The target is an EAL domain-containing protein from Planctomycetota, possibly just one domain of it.

Target sequence: MDTKVVLDELMELLEKNGVKIRKDSLGGGGSGLCKLKEGYFFFWDIDSNSYENALNCARAVKEIVDIETIYLRPEVREFIENH

Starting nanobody (VHH), numbered sequentially along the chain: QLQLQESGPGLVKPSETLSLTCTVSGGSSSITFLIWGWIRQPPGKGLEWIGHIFGRESTDYNPSLENRVTISVDTSKNQFSLKLSSVTAADTAVYYCARYLPGPEGGPRVGYRGQGTLVTVSS

The predicted pose of the binder on its target:
Amino acid sequence: MDTKVVLDELMELLEKNGVKIRKDSLGGGGSGLCKLKEGYFFFWDIDSNSYENALNCARAVKEIVDIETIYLRPEVREFIENH
Amino acid sequence: QLQLQESGPGLVKPSETLSLTCTVSGGSSSITFLIWGWIRQPPGKGLEWIGHIFGRESTDYNPSLENRVTISVDTSKNQFSLKLSSVTAADTAVYYCARYLPGPEGGPRVGYRGQGTLVTVSS
């Protein structure tokens, strides 16, 4: 599994669904979905590994997107469903 | 590496404004890309959130305090601040500045905090 490719696809999916992406140095463990007054943001922590960021991004997708209504590459769908 | 340091007077007179500053160091991030804020703990009580700021102007305050609280950012100094007006003895507490993190229910949660500074409101 190429976690970097999965992460990129998950973030693109979030953006298509109105989530803003903020990529920055957050000190590790800072990634995740957050609801603010301006809407939803996904924070991507460059101090975290790709797997941790992808895991938190998959959780964000499950909260925002009805994945049963869209096509996803099998690898991406499996990643979301296993987490 | 990320470090948060509270600074400001430890004693404030009733009816005056409590003013604290948090200096952020040890990170490479622009302060406006993250969520920062304040919590406090009155003596013998639990933690009480005060509010947070995202960017320069996107604030969310505890409704019980919102009429008296202002949180702001100074990007040139990498600092954010708390002003709490018209204080009373009930505002005596240890005040912590904090970086908020994403929460699983879609709201910010406190992630990292400073060591805290005691502010006493005394007549």
């Amino acid at each position: 599994m190429d976690t970097k490719v999965v992460l990129d696809e998950l973030m693109e999916l979030l953006e298509k669904n109105g989530v803003k992406i903020r990529k920055d140095s957050l000190g590790g463990g800072g990634s995740g979905l957050c609801k603010l007054k301006e809407g939803y943001f996904f924070f991507w922590d460059i101090d975290s590994n790709s797997y941790e960021n992808a895991l938190n991004c998959a959780r964000a997708v499950k909260e925002i997107v009805d994945i049963e209504t869209i096509y996803l590459r099998p690898e991406v769908r499996e990643f979301i469903e296993n987490h | 590496q990320l470090q948060l340091q509270e600074s400001g007077p430890g004693l404030v007179k009733p009816s005056e404004t409590l003013s604290l500053t948090c200096t952020v160091s040890g990170g490479s991030s622009s302060i406006t890309f993250l969520i920062w804020g304040w919590i406090r703990q009155p003596p013998g009580k639990g933690l009480e959130w005060i509010g947070h700021i995202f960017g320069r102007e996107s604030t969310d305050y505890n409704p019980s305090l919102e009429n008296r609280v202002t949180i702001s950012v100074d990007t040139s100094k990498n600092q954010f601040s708390l002003k709490l007006s018209s204080v009373t003895a009930a505002d005596t507490a240890v005040y912590y500045c904090a970086r908020y993190l994403p929460g699983p229910e879609g709201g910010p949660r406190v992630g990292y905090r400073g060591q805290g500074t005691l502010v006493t409101v005394s007549s």

All structures and binding effects described here are computed, and none has been measured in an experiment.

The first mutant is I35→L in the binder's CDR1, where isoleucine rests against target L36 and F43. Predicted affinity is lower, so the starting design stays. The model cannot place this mutant on the target with confidence. Since leucine is just as large and similarly hydrophobic, the likely issue is shape: isoleucine branches nearer the backbone and may fit this patch more closely.

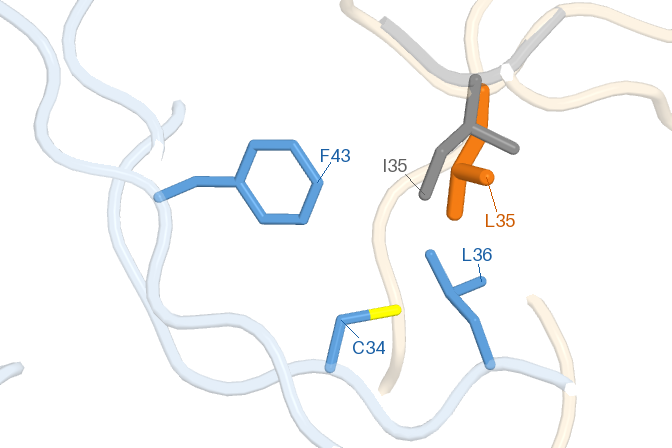
I35→L, laid onto the starting pose near target C34, L36 and F43, with the old side chain gray, the new one orange and target residues blue. Only one of the repeated predictions is pictured each time, with dashes for its possible hydrogen bonds; a bond that most other predictions lack is treated as absent in the text.

P102→T changes a CDR3 proline that lies against target G32, C34 and F43. The calculation disfavors it relative to the starting design, and no reliable pose emerges. Threonine adds a hydroxyl and a branch while removing the ring that restrains the backbone, any of which might disturb a close fit.

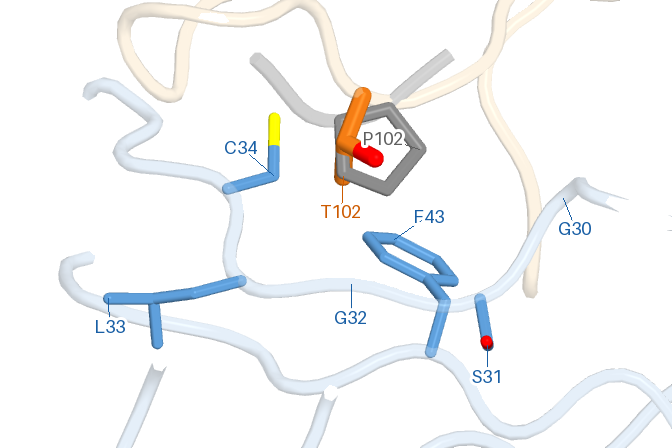
P102→T beside the target's G30 to C34 stretch and F43.

P102→L puts a larger, fully hydrophobic side chain where the proline meets target G32, C34 and F43. This mutant is less likely to bind than the starting design, by the model. Its placement is uncertain, but the result suggests that hydrophobicity alone does not satisfy this position.

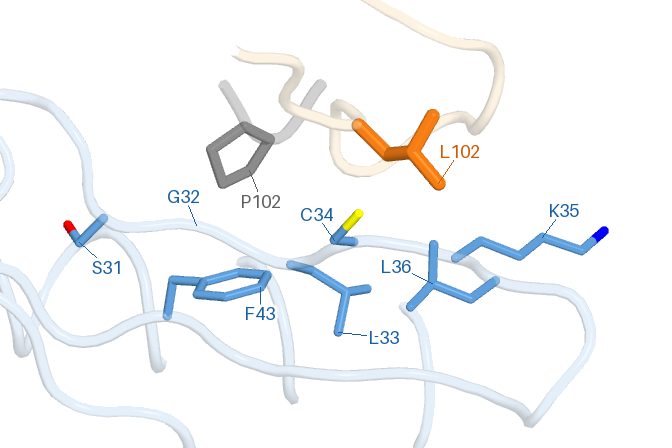
P102→L with target S31 to L36 and F43.

P102→Y offers an aromatic ring in place of the same proline, next to target G32, C34 and F43. It is inferior to the starting design by the score, and proline stays. There is no dependable pose to inspect. Because target G32 has no side chain, the loop probably sits close to the target backbone, leaving little room for tyrosine.

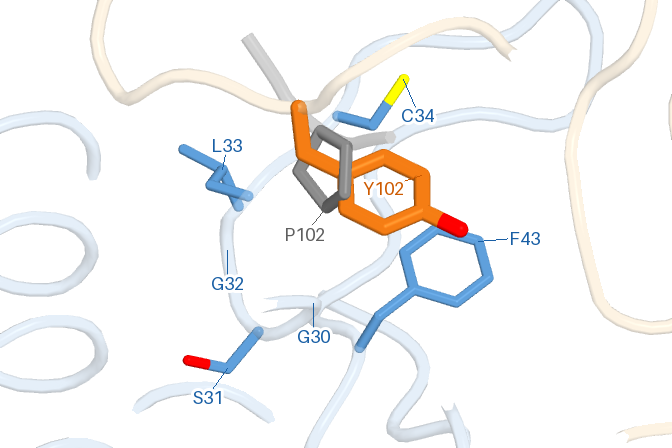
P102→Y near target G30 to C34 and F43.

Back in CDR1, I35→S exchanges the isoleucine touching target L36 and F43 for a small polar residue. The change is expected to hurt, and the starting design remains the best so far. The model settles on no convincing complex. Serine would probably leave the two hydrophobic target residues poorly covered; taken with the leucine result, this suggests that both nonpolar bulk and its shape matter.

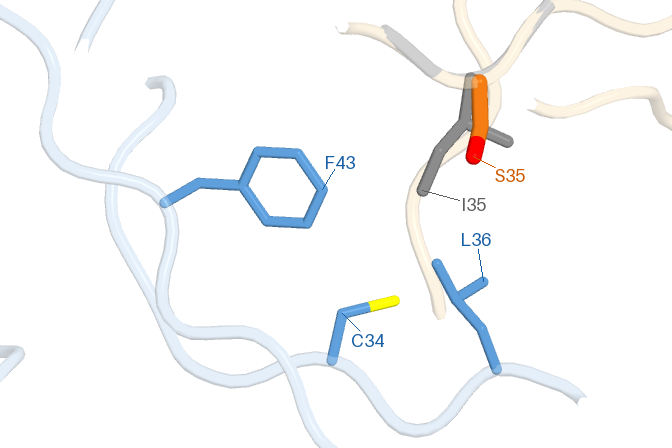
I35→S, overlaid on the starting pose, with target C34, L36 and F43.

E105→G removes a CDR3 glutamate that only grazes target E63. Predicted affinity is higher, and this becomes the best design so far. Glycine makes no lasting contact itself, but binder L34 now reaches target F43, and binder L101 settles against target L26 and G30. Removing a negative charge near E63 may relieve repulsion and let the surrounding loops sit more snugly.

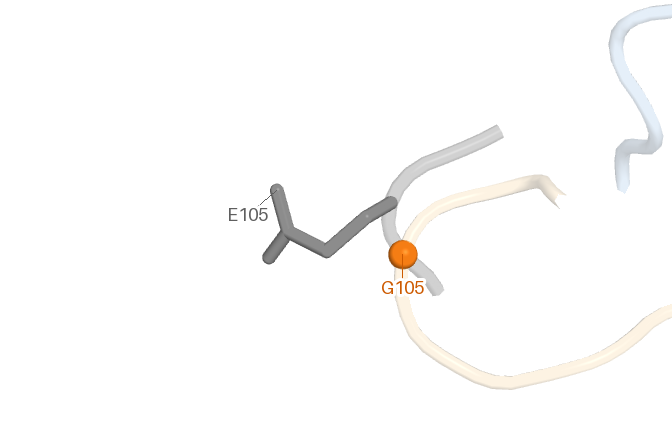
E105→G, with no target residue near enough to be drawn.

With G105 carried forward, S58→I replaces a CDR2 serine that hydrogen-bonds to target E38. The calculation strongly disfavors this mutant, and it is set aside. No trustworthy pose is found. Isoleucine cannot supply the hydrogen bond, and in this sequence context it apparently gains nothing that makes up for the loss.

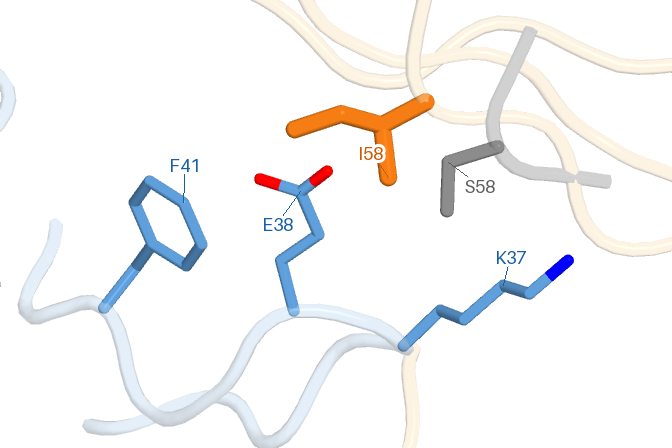
S58→I next to target K37, E38 and F41.

F33→D/T59→E introduces two acidic residues. In CDR1, F33 leans on target R22; in CDR2, T59 has a backbone hydrogen bond with target K37. The pair is inferior by the score to the best design so far and is dropped. D33 lies near the like charge of target D24, and E59 only brushes K37. Binder L34 loses target L26 and F43, and binder L101 also loses L26. Repulsion from D24 is a plausible cause, although the effects of the two changes cannot be separated.

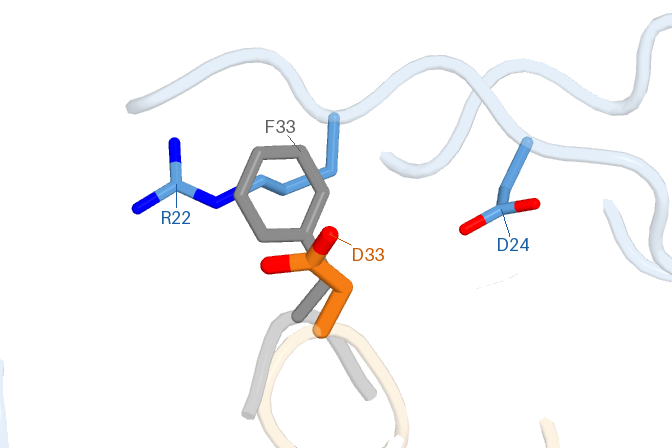
F33→D beside target R22 and D24.

P108→L alters a CDR3 proline in faint contact with target C34, K35 and L36. By the model, the mutant is more likely to bind, so L108 joins G105 in the best design so far. Leucine makes fuller contact with C34, and binder R109 gains a hydrogen bond to the backbone of target G29, although binder L34 loses target L26 and F43. The longer nonpolar side chain probably reaches surface that proline could only skim, and removing the ring may also let the loop adjust.

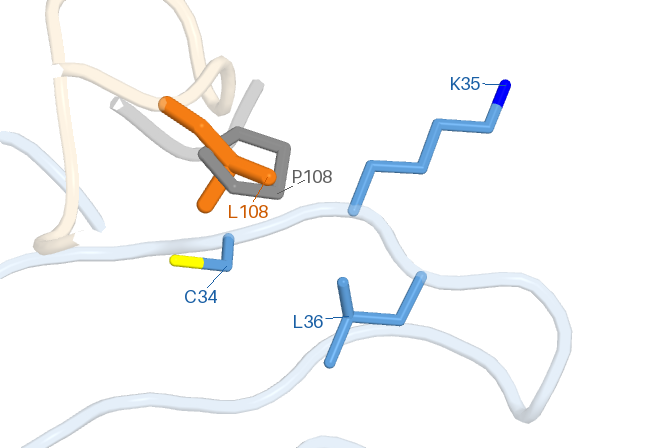
P108→L alongside target C34, K35 and L36.

P102→A shrinks the CDR3 proline, which in this design contacts target S31, G32, C34 and F43. Predicted affinity is about the same, and proline is retained. Alanine keeps only the G32 contact, while binder L34 regains target L26. Threonine, leucine and tyrosine were tried in a different background, but the comparison suggests that compactness matters more here than the proline ring itself.

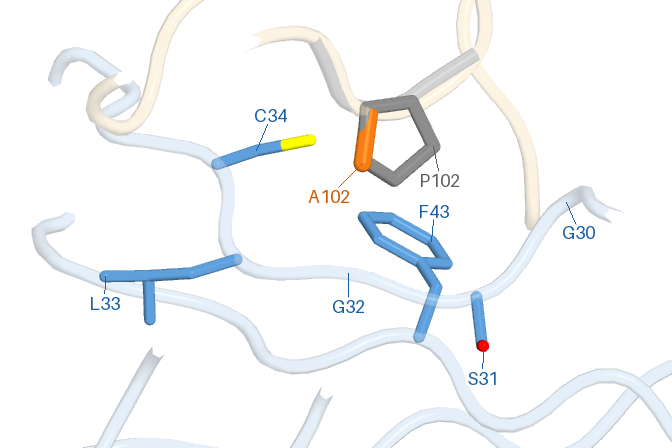
P102→A with target G30 to C34 and F43.

In CDR2, F54→L replaces an aromatic ring that sits against target L36 and F41. This change is expected to hurt and is not kept. Leucine touches both residues, binder E57 gains a salt bridge with target R22, and binder L108 reaches target L36. However, the backbone hydrogen bond from binder T59 to target K37 disappears, as does the bond from binder Y112 to the backbone of target L26. The broad ring may fill this patch more fully than leucine, even with the same neighbors.

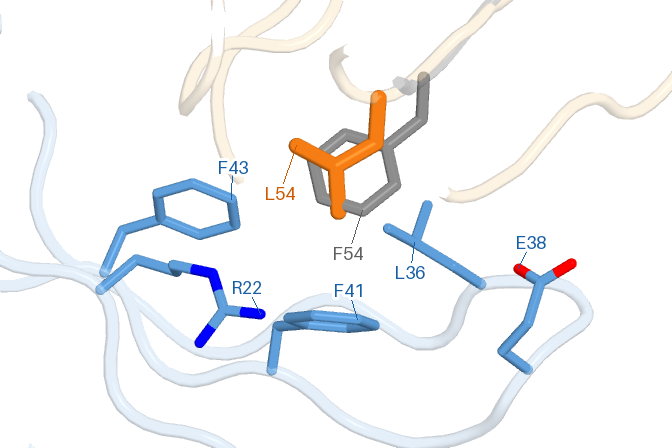
F54→L among target R22, L36, E38, F41 and F43.

R99→S shortens a CDR3 arginine that lies along target L26 and hydrogen-bonds to its backbone. Predicted affinity falls below that of the best design so far, so arginine stays. Serine has no persistent contact with the target, and binder Y112 also loses its bond to the L26 backbone. Arginine's length probably lets it deliver a hydrogen-bond donor across a gap that serine cannot span.

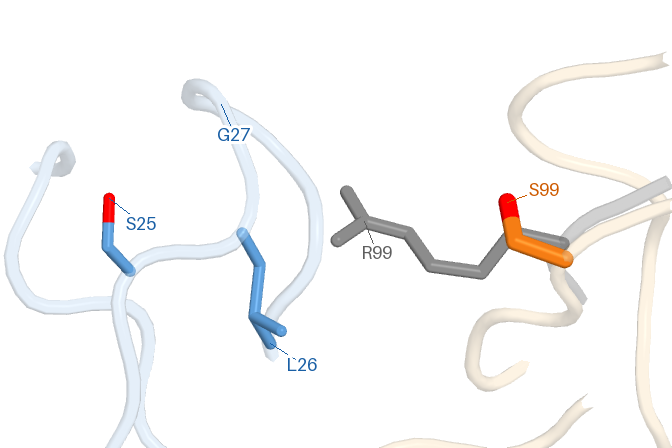
R99→S near target S25, L26 and G27.

G105→N adds a neutral polar side chain in CDR3, where glycine now has a marginal contact with target E63. The calculation rates the two about equally, and glycine is kept. Asparagine likewise only skims E63. Its tolerance suggests that the earlier gain at this position owes more to losing glutamate's charge or length than to any special flexibility of glycine.

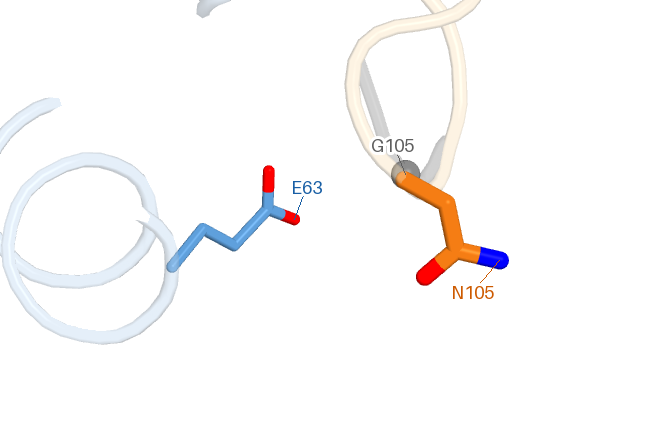
G105→N beside target E63.

F33→S/S58→I changes CDR1 and CDR2 together. At this stage F33 lightly touches target R22, D24 and F43, while S58 hydrogen-bonds to target E38. The mutant is superior by the score, and both changes enter the best design so far. S33 sits against target D24 and hydrogen-bonds to it, while I58 lies against target E38 and F41. Binder S29 shifts its hydrogen bond from D24 to the backbone of target S25, binder L34 moves from D24 to target L26, and binder T59 loses its backbone bond to target K37.

A small hydroxyl plausibly suits D24 better than a phenyl ring or another carboxylate. Yet S58→I alone was strongly disfavored, so its effect appears to depend on context. S33, the L108 acquired in between, or both may allow a fit that accommodates isoleucine. Without F33→S on its own, neither change can take the credit.

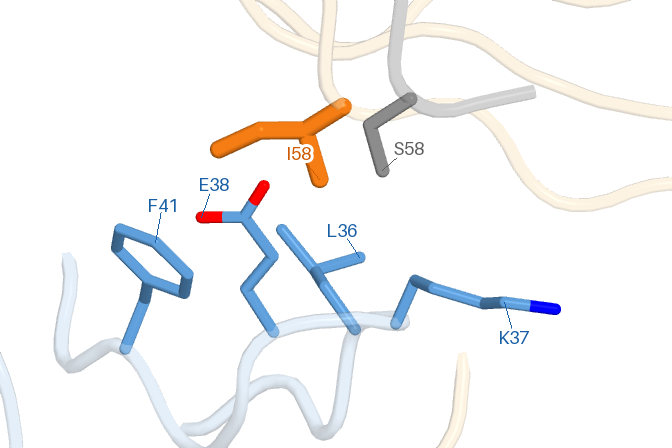
S58→I with target L36, K37, E38 and F41.

I58→Y places an aromatic side chain where the CDR2 isoleucine meets target E38 and F41. The model finds binding about as likely as before, and isoleucine remains. Tyrosine keeps both contacts. Binder T59 recovers its backbone bond to target K37 and binder D60 also touches K37, but binder I35 loses target L36. These shifts may offset one another, and the position seems to have room for either large side chain.

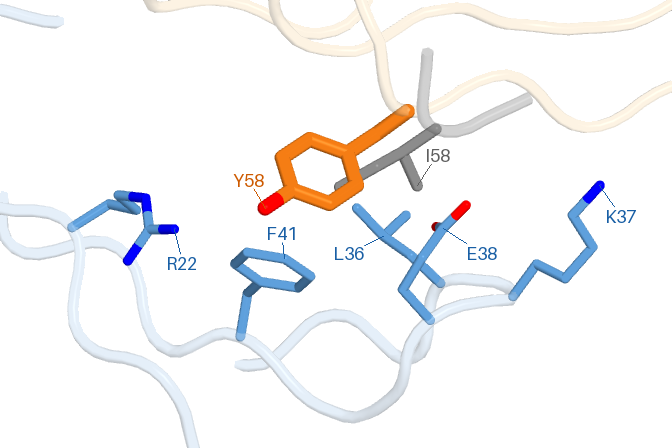
I58→Y among target R22, L36, K37, E38 and F41.

F54→L/G111→A pairs a change in CDR2 with one in CDR3. F54 now contacts target R22, L36, F41 and F43, whereas G111 has no stable target contact. Predicted affinity is much lower than for the best design so far, and neither change is kept. L54 retains the three hydrophobic partners but not R22. Binder S29 gains a hydrogen bond to target D24, binder L101 replaces L34 against target L26, and binder P102 trades target G30 for F43. F54→L probably contributes, since it was also disfavored alone, but G111→A is not isolated and the contacts do not explain the size of the drop.

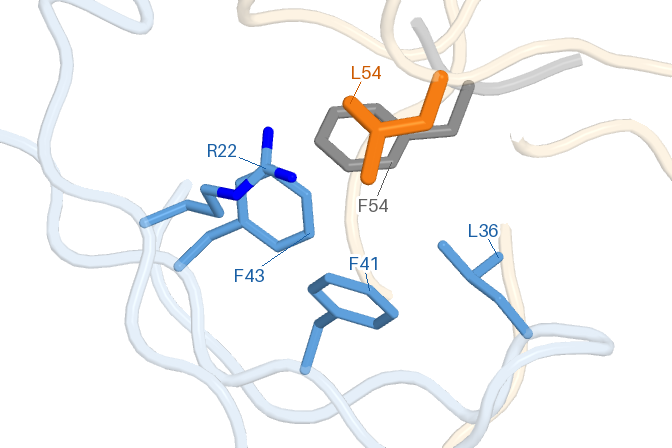
F54→L beside target R22, L36, F41 and F43.

The best design overall carries F33→S/S58→I/E105→G/P108→L. It is far superior to the starting design by the score, and its interface is modelled with confidence.

Final sequence: QLQLQESGPGLVKPSETLSLTCTVSGGSSSITSLIWGWIRQPPGKGLEWIGHIFGREITDYNPSLENRVTISVDTSKNQFSLKLSSVTAADTAVYYCARYLPGPGGGLRVGYRGQGTLVTVSS

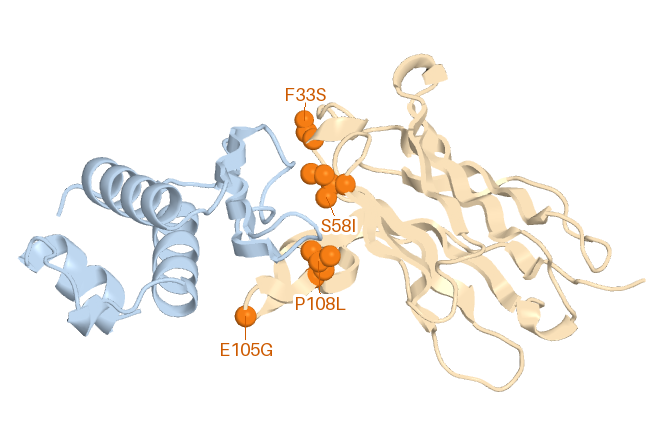
The whole final complex, with the target pale blue, the binder pale orange and the side chains that differ from the start as orange spheres.

The predictions favor a binder that covers the target's hydrophobic L36, F41 and F43 with well-matched shapes: isoleucine at binder position 35 and phenylalanine at 54. Along target G30 to C34, they favor a compact residue at binder 102, either proline or alanine, with leucine at 108 reaching C34. In the final model, binder G106 holds this loop to target K35 through a backbone-to-backbone hydrogen bond. Target L26 is engaged by binder L34 and, at its backbone, by the long donor side chain of binder R99.

Around target D24 and S25, the favored design uses small polar residues, with serines at binder 28, 29 and 33 making hydrogen bonds. Isoleucine or tyrosine at binder 58 suits target E38 and F41, though support for this comes only from designs that also carry S33 and L108. Near target E63, the calculation favors a neutral residue such as glycine or asparagine at binder 105.

On the binder, the predictions argue against leucine or serine at 35, leucine at 54, serine at 99, and threonine or bulky residues at 102. They also argue against negative charge at 105 and, less certainly, at 33, both of which lie near acidic target residues, and against carrying I58 into another design without the residues that accompany it here.